# A nanobody on the strands and loops of a DUF6484 domain

The surface this nanobody covers, on a bacterial DUF6484 domain-containing protein, is built from β-strands and nearby loops. It offers phenylalanines, leucines and a proline, with charged side chains among them. Every structure and binding outcome here comes from computation, and nothing has been measured.

Target sequence: MKDDLIEVLTSALTEDANDAQISGVVVGKVFGFDGQGRPLVEFSQSSLRRPLFARTTVALEARDIGREVTLVFEEGDAEKPIIIGVIQPPKAQPENGKHNGHVAAQKPFEVQVDNERLTFTAQQEIVLRCGKASLTLTRAGKIILRGKYLLSRSSGVNRIKGGSVQIN

Starting nanobody: QVQLVESGGGLVQAGGSLRLSCAASGIISSIVLMAWYRQDPGKQRALVARIFYTGITDYDDSVKGRFTISRDNAKNTVHLQMNSLKPEDTAVYYCNAWDADTREDYWGQGTQVTVSS

A model of the two together, with the target as the first chain:
């Protein structure tokens, strides 16, 4: 009786071990999208060694082609990959995906601040643009406001100081 | 189903060039990858070059700089430009297409390339 139960349990475990299942997180690469926008991935653990369409929990764009992605597998099936994130290099940011206050560059856009100030830093310039209106910050220290209409309004003092001020 | 027809093989002297072509017909909307393989007698087919529909390419190290794979999406045709051919390039060359929806490989019948010294 005990030996029969052990054989049944051993058979069940053996059957699971024989299904070439993938557990855990696998790193793969995005190689494109089909005409319906489905992402195409390839990963070294695939017995097929062929690209597969994957489902995704994060937004992906054409700029993500060639990027590494984190994969999990539906029911451990190597033919059913799901993208759960885009691997970020140390100096690059993904344009899509939602991680720790990051917002996908789709619409709508939002930024969250966690008890501190929000700082944007760039090596050359920062541009905030909406149609014909823009705010530009340059490395050289220029601050340029452009638009068809500019209103500066304060309930208190509105102060303008400089070595010279030109109004034309 | 997809059918692949190769052409452009033949006999060429070492240092010469050949251009292989593979025309795809049938239901090709989910063909995301096309490739050229070679088969030597008594061996399994080995990848020579591949091209994704996005234009990304990969080459075996032995042919880099000599072979160029390209795709004509309007004609559903893949080409392999083979330059600076060597006797070691002698093999049967097969066109391959991968359908990511059905997870099926399609193969052409093969075209012989022979490079004489």
């Amino acid at each position: 009786m005990k030996d029969d139960l052990i054989e049944v349990l051993t058979s069940a475990l053996t059957e699971d071990a024989n299904d070439a299942q993938i557990s855990g997180v696998v790193v793969g690469k995005v190689f494109g999208f089909d005409g319906q926008g489905r992402p195409l991935v390839e990963f070294s653990q695939s017995s097929l060694r062929r690209p597969l369409f994957a489902r995704t929990t994060v937004a992906l764009e054409a700029r993500d082609i060639g990027r590494e992605v984190t994969l999990v597998f539906e029911e451990g099936d190597a033919e059913k990959p799901i993208i759960i994130g885009v691997i970020q290099p140390p100096k690059a940011q993904p344009e899509n995906g939602k991680h720790n206050g990051h917002v996908a560059a789709q619409k709508p856009f939002e930024v969250q601040v966690d008890n501190e100030r929000l700082t944007f830093t760039a090596q050359q310039e920062i541009v905030l643009r909406c149609g014909k209106a823009s705010l530009t910050l340059t490395r050289a220290g220029k601050i340029i406001l452009r638009g068809k209409y500019l209103l500066s309004r304060s309930s208190g003092v509105n102060r303008i100081k400089g070595g010279s001020v030109q109004i034309n | 189903q997809v059918q692949l027809v190769e052409s452009g093989g033949g006999l060429v002297q070492a240092g010469g060039s050949l251009r292989l072509s593979c025309a795809a017909s049938g239901i090709i909307s989910s063909i995301v990858l096309m490739a050229w393989y070679r088969q030597d007698p008594g061996k399994q087919r080995a990848l020579v070059a591949r091209i994704f529909y996005t234009g990304i390419t990969d080459y075996d190290d032995s042919v880099k700089g000599r072979f160029t794979i390209s795709r004509d999406n309007a004609k559903n045709t893949v080409h392999l430009q083979m330059n600076s051919l060597k006797p070691e390039d002698t093999a049967v060359y097969y066109c391959n297409a991968w359908d990511a929806d059905t997870r099926e490989d399609y193969w052409g019948q093969g075209t012989q390339v022979t490079v004489s010294s």

Numbering runs sequentially along each chain and follows no antibody scheme. Each variant is built on the incumbent, the best design so far, and compared with it.

## Around target E42 and P51

We begin with R50D/W98D. Binder R50, in CDR2, forms a salt bridge with target E42, while W98, in CDR3, lies against target R50 and P51 and hydrogen-bonds to the proline's backbone. If both become aspartate, predicted binding drops sharply. No reliable pose emerges, so the explanation is an inference: a carboxylate would repel E42, and another cannot replace the broad indole face.

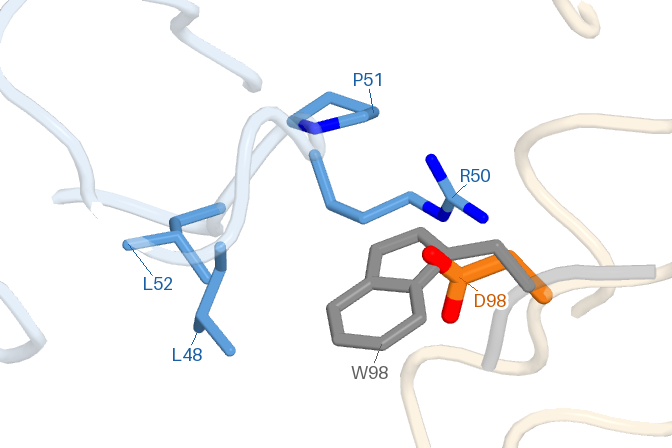
W98D laid onto the incumbent's pose near target R50 and P51, with the old side chain gray, the new one orange and target residues blue. Here and below, any dashes link polar atoms that lie close in one sampled model; the description keeps to bonds found in a majority of the models.

Next is V32T/F52G. In CDR1, V32 touches target L40; in CDR2, F52 rests on target F31, L40 and P51. The variant is modeled as far looser than the incumbent, and its placement is uncertain. Glycine removes a ring spanning strand and loop, and threonine brings a hydroxyl to a greasy contact; either could be costly.

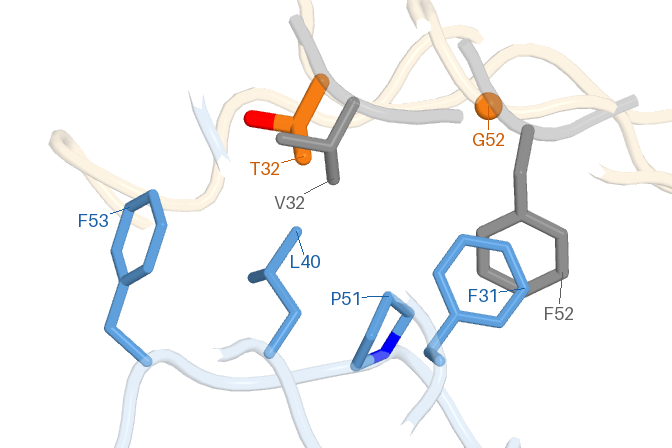
V32T/F52G with target F31, L40, P51 and F53.

L33I/R50Q changes the CDR1 leucine on target P51 and the arginine paired with target E42. In the model, this severely impairs binding and leaves no convincing pose. Glutamine cannot supply the charge, but isoleucine's β-branch may also fit the proline poorly.

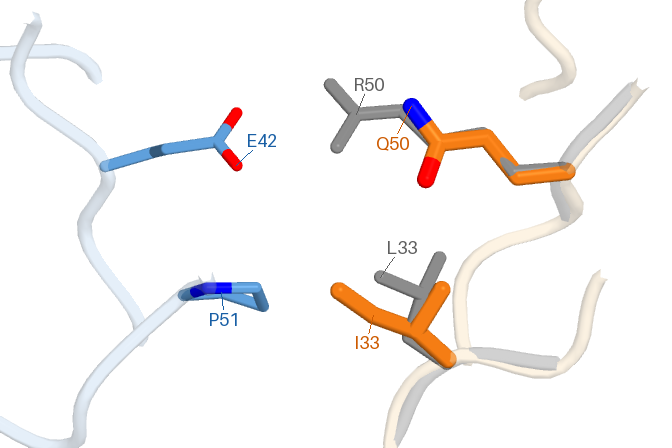
L33I/R50Q laid onto the incumbent's pose beside target E42 and P51.

## The target loop and the F31 strand

A100N/D105N alters CDR3, where A100 touches target F53 and D105 pairs with target R50. Once both asparagines are in, expected affinity is much lower. The complex is poorly defined, plausibly because an ion pair is gone and a larger, polar group meets the phenyl ring.

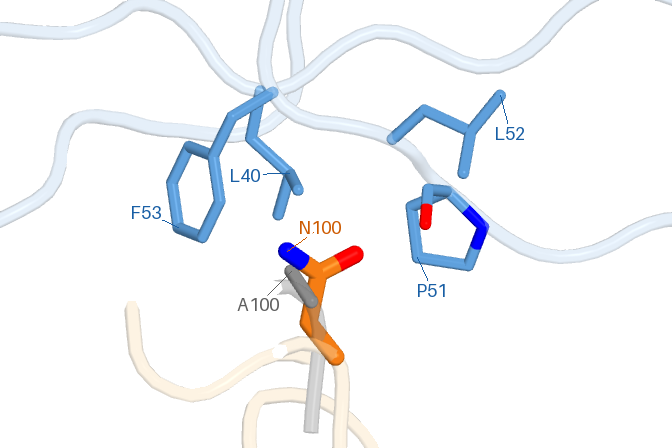
A100N among target L40, P51, L52 and F53.

L33Y/T54I replaces the leucine on target P51 and a CDR2 threonine that hydrogen-bonds to the backbone of target F31. With these mutations, computed binding falls steeply, and no pose can be trusted. Isoleucine has no hydroxyl to offer, and tyrosine may crowd the proline.

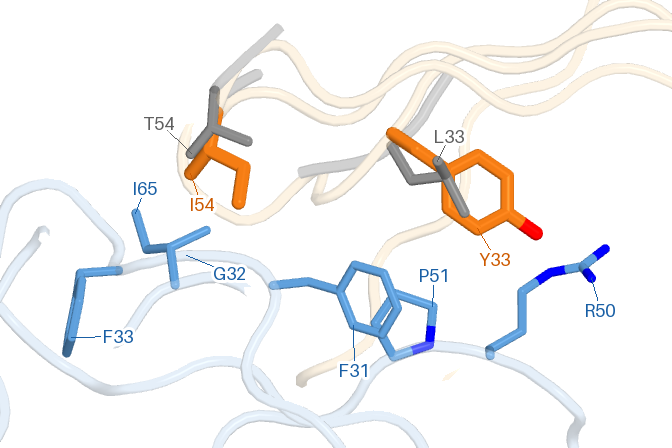
L33Y/T54I laid onto the incumbent's pose near target F31, G32, R50 and P51.

In F52Y/R103N, the central CDR2 ring changes along with R103 of CDR3, which leans on target L52 and holds target E79 by a salt bridge and a backbone hydrogen bond. The prediction is a much looser binder without a settled position. Asparagine is short and neutral, and the tyrosine hydroxyl may be awkward in a nonpolar patch; we cannot separate the two.

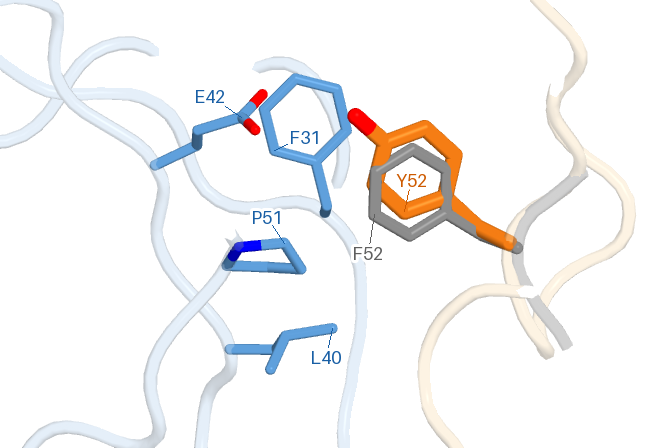
F52Y laid onto the incumbent's pose with target F31, L40, E42 and P51.

I56N/W98Q swaps a CDR2 isoleucine on target F31 and the tryptophan on target R50 and P51. Modeled together, they appear to weaken binding greatly. There are no dependable contacts to read, but both mutations trade hydrophobic surface for an amide.

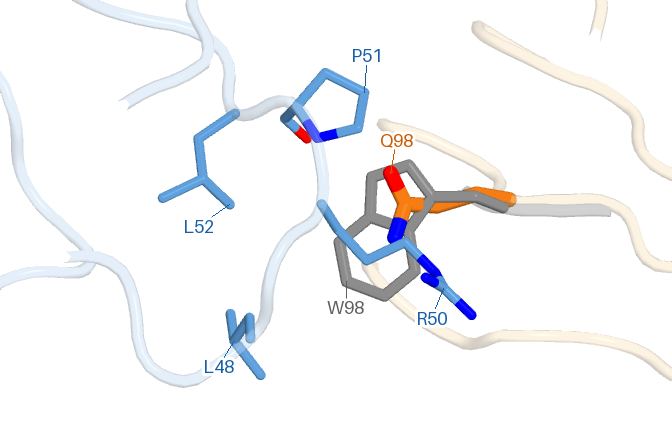
W98Q laid onto the incumbent's pose beside target L48, R50, P51 and L52.

## CDR2 and the tryptophan of CDR3

R50L/F52G replaces the binder's partner for target E42 and its ring on target F31, L40 and P51. Once this pair is present, predicted affinity is far lower, with no clear docking mode. Leucine probably cannot compensate for either the missing charge or the gap left by glycine.

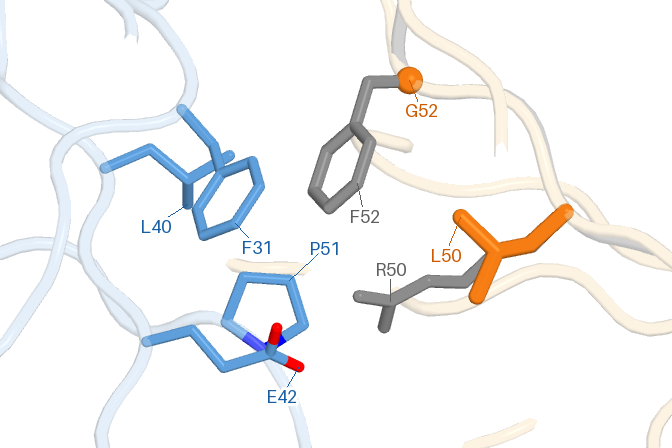
R50L/F52G laid onto the incumbent's pose with target F31, L40, E42 and P51.

R50Y/Y53L changes the same arginine and binder Y53, which lies along target F33 and D34 and hydrogen-bonds to their backbone. If both mutations are applied, binding is expected to fall a long way. The model finds no firm pose. Tyrosine offers E42 no countercharge, and leucine may cover the strand less well than a flat ring.

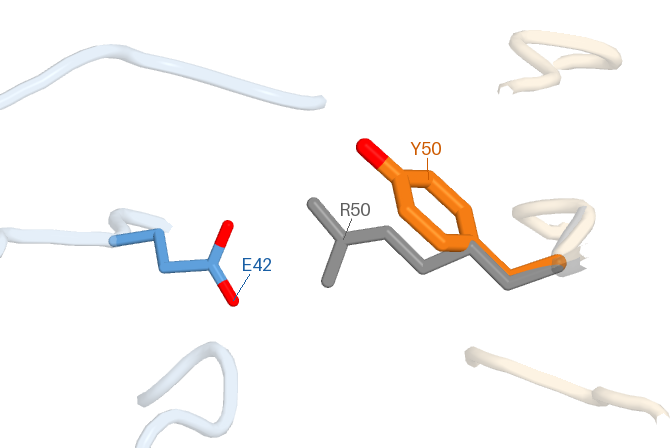
R50Y laid onto the incumbent's pose next to target E42.

R50N/W98S revisits the binder's links to target E42 and to target R50 and P51. It comes out far weaker in prediction and cannot be placed with confidence. These small polar residues probably lack the reach of the originals.

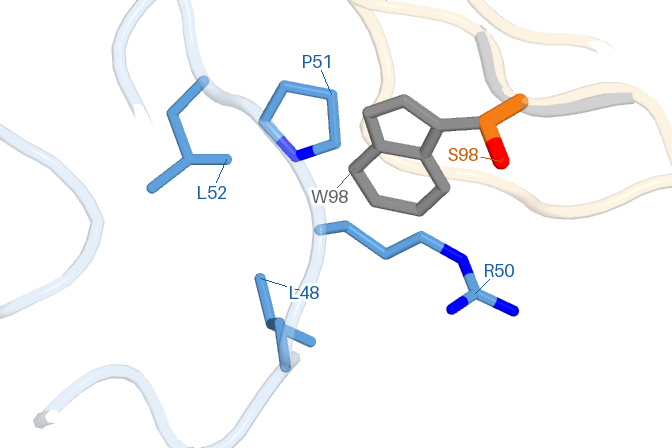
W98S laid onto the incumbent's pose near target L48, R50, P51 and L52.

R50S/Y53L again alters the contacts to target E42 and to target F33 and D34. The modeled effect is a large loss of binding, with the pose unresolved. Serine does not rescue the leucine variant, but since each replacement of binder R50 has come with another mutation, the salt bridge is only a suspect.

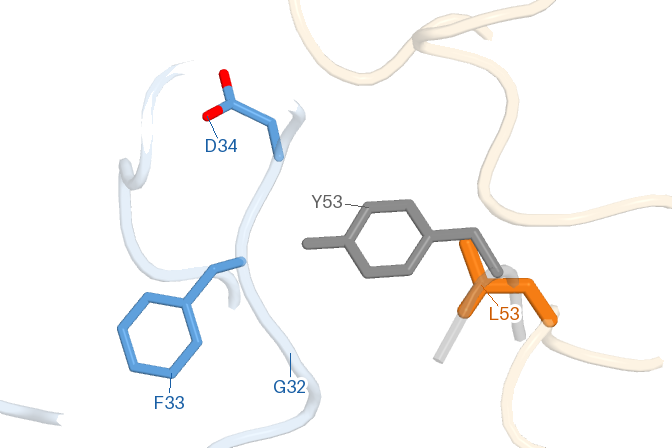
Y53L beside target G32, F33 and D34.

T54K/W98L changes the threonine bonded to target F31's backbone and the tryptophan on target R50 and P51. With both in place, computed affinity is much lower and the binding mode uncertain. Leucine is hydrophobic but lacks the indole's breadth and NH, while lysine is probably too long to mimic threonine.

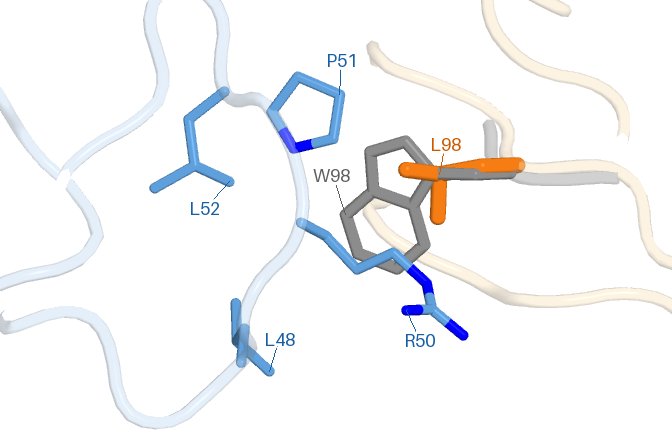
W98L laid onto the incumbent's pose by target L48, R50, P51 and L52.

## Along target G32, L52 and F53

Y53F/D58E takes the hydroxyl off the CDR2 tyrosine on target F33 and D34, and lengthens a CDR2 aspartate that has no lasting target contact. If these are applied, predicted binding goes up, and this variant becomes the incumbent. Binder F53 loses the backbone hydrogen bonds but now also touches target G32 and L40, while E58 only grazes target F31. The less polar ring may settle more snugly against the strand, although E58 could share the credit.

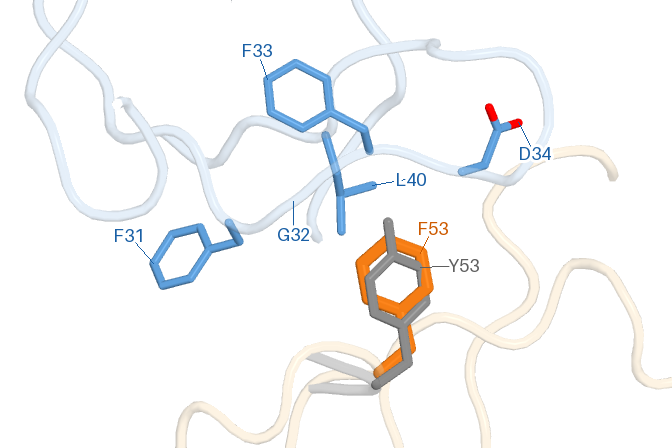
Y53F, with the old binder laid onto the new pose, among target F31, G32, F33, D34 and L40.

On that background comes T102L/R103K, in CDR3. T102 has no persistent contact, and R103 engages target L52 and E79. The variant is predicted to bind more tightly and takes over as incumbent. K103 keeps the packing and the salt bridge but drops the backbone hydrogen bond, and L102 makes no stable contact either. A long cation seems to suit this spot, yet the contacts do not explain the gain.

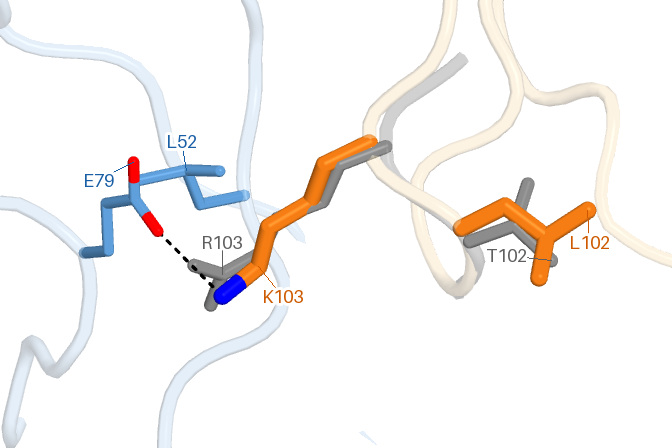
T102L/R103K with target L52 and E79.

W98D/A100W replaces the tryptophan on target R50 and P51 and the alanine on target F53. In the model, this badly impairs binding and yields no credible pose, so the incumbent stays. A ring at position 100 may be too bulky, and probably cannot stand in for the one lost at 98.

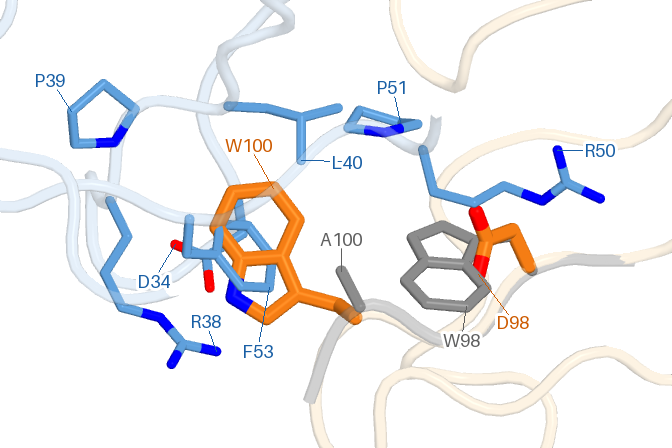
W98D/A100W laid onto the incumbent's pose near target R38, L40, R50, P51 and F53.

## The whole interface

The best design carries Y53F/D58E/T102L/R103K. It is predicted to bind far better than the starting nanobody, with moderate confidence in the modeled interface.

Final nanobody: QVQLVESGGGLVQAGGSLRLSCAASGIISSIVLMAWYRQDPGKQRALVARIFFTGITEYDDSVKGRFTISRDNAKNTVHLQMNSLKPEDTAVYYCNAWDADLKEDYWGQGTQVTVSS

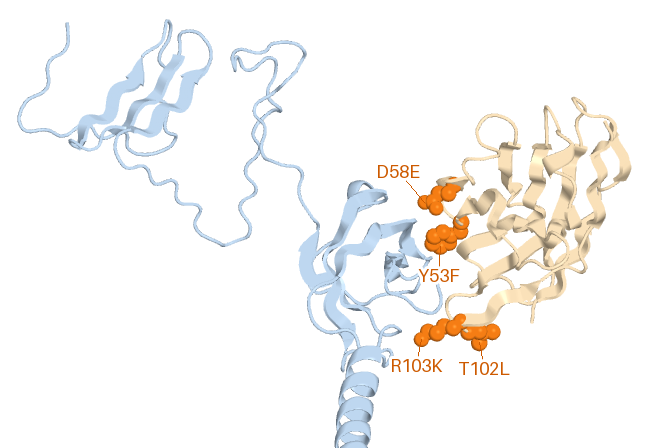
The final complex, with the target pale blue, the binder pale orange and side chains that differ from the start as orange spheres.

The predictions favor a hydrophobic center on target F31, L40 and P51, covered by aromatics at binder positions 52 and 98 and aliphatic V32, L33 and I56. They also favor phenylalanine at binder 53 along target G32 to D34, a hydrogen-bonding T54 at target F31's backbone, and a small A100 against target F53.

Around that center, the favored design matches charges: binder R50 with target E42, K103 with target E79, D101 with target R38, and D105 with target R50, which binder framework residue Y37 also hydrogen-bonds. D101 and Y37 were never varied, and every mutation came in a pair, so individual roles remain inferred. On these predictions, avoid removing the central rings, neutralizing or reversing the paired charges, or putting polar or bulky groups into the close hydrophobic contacts.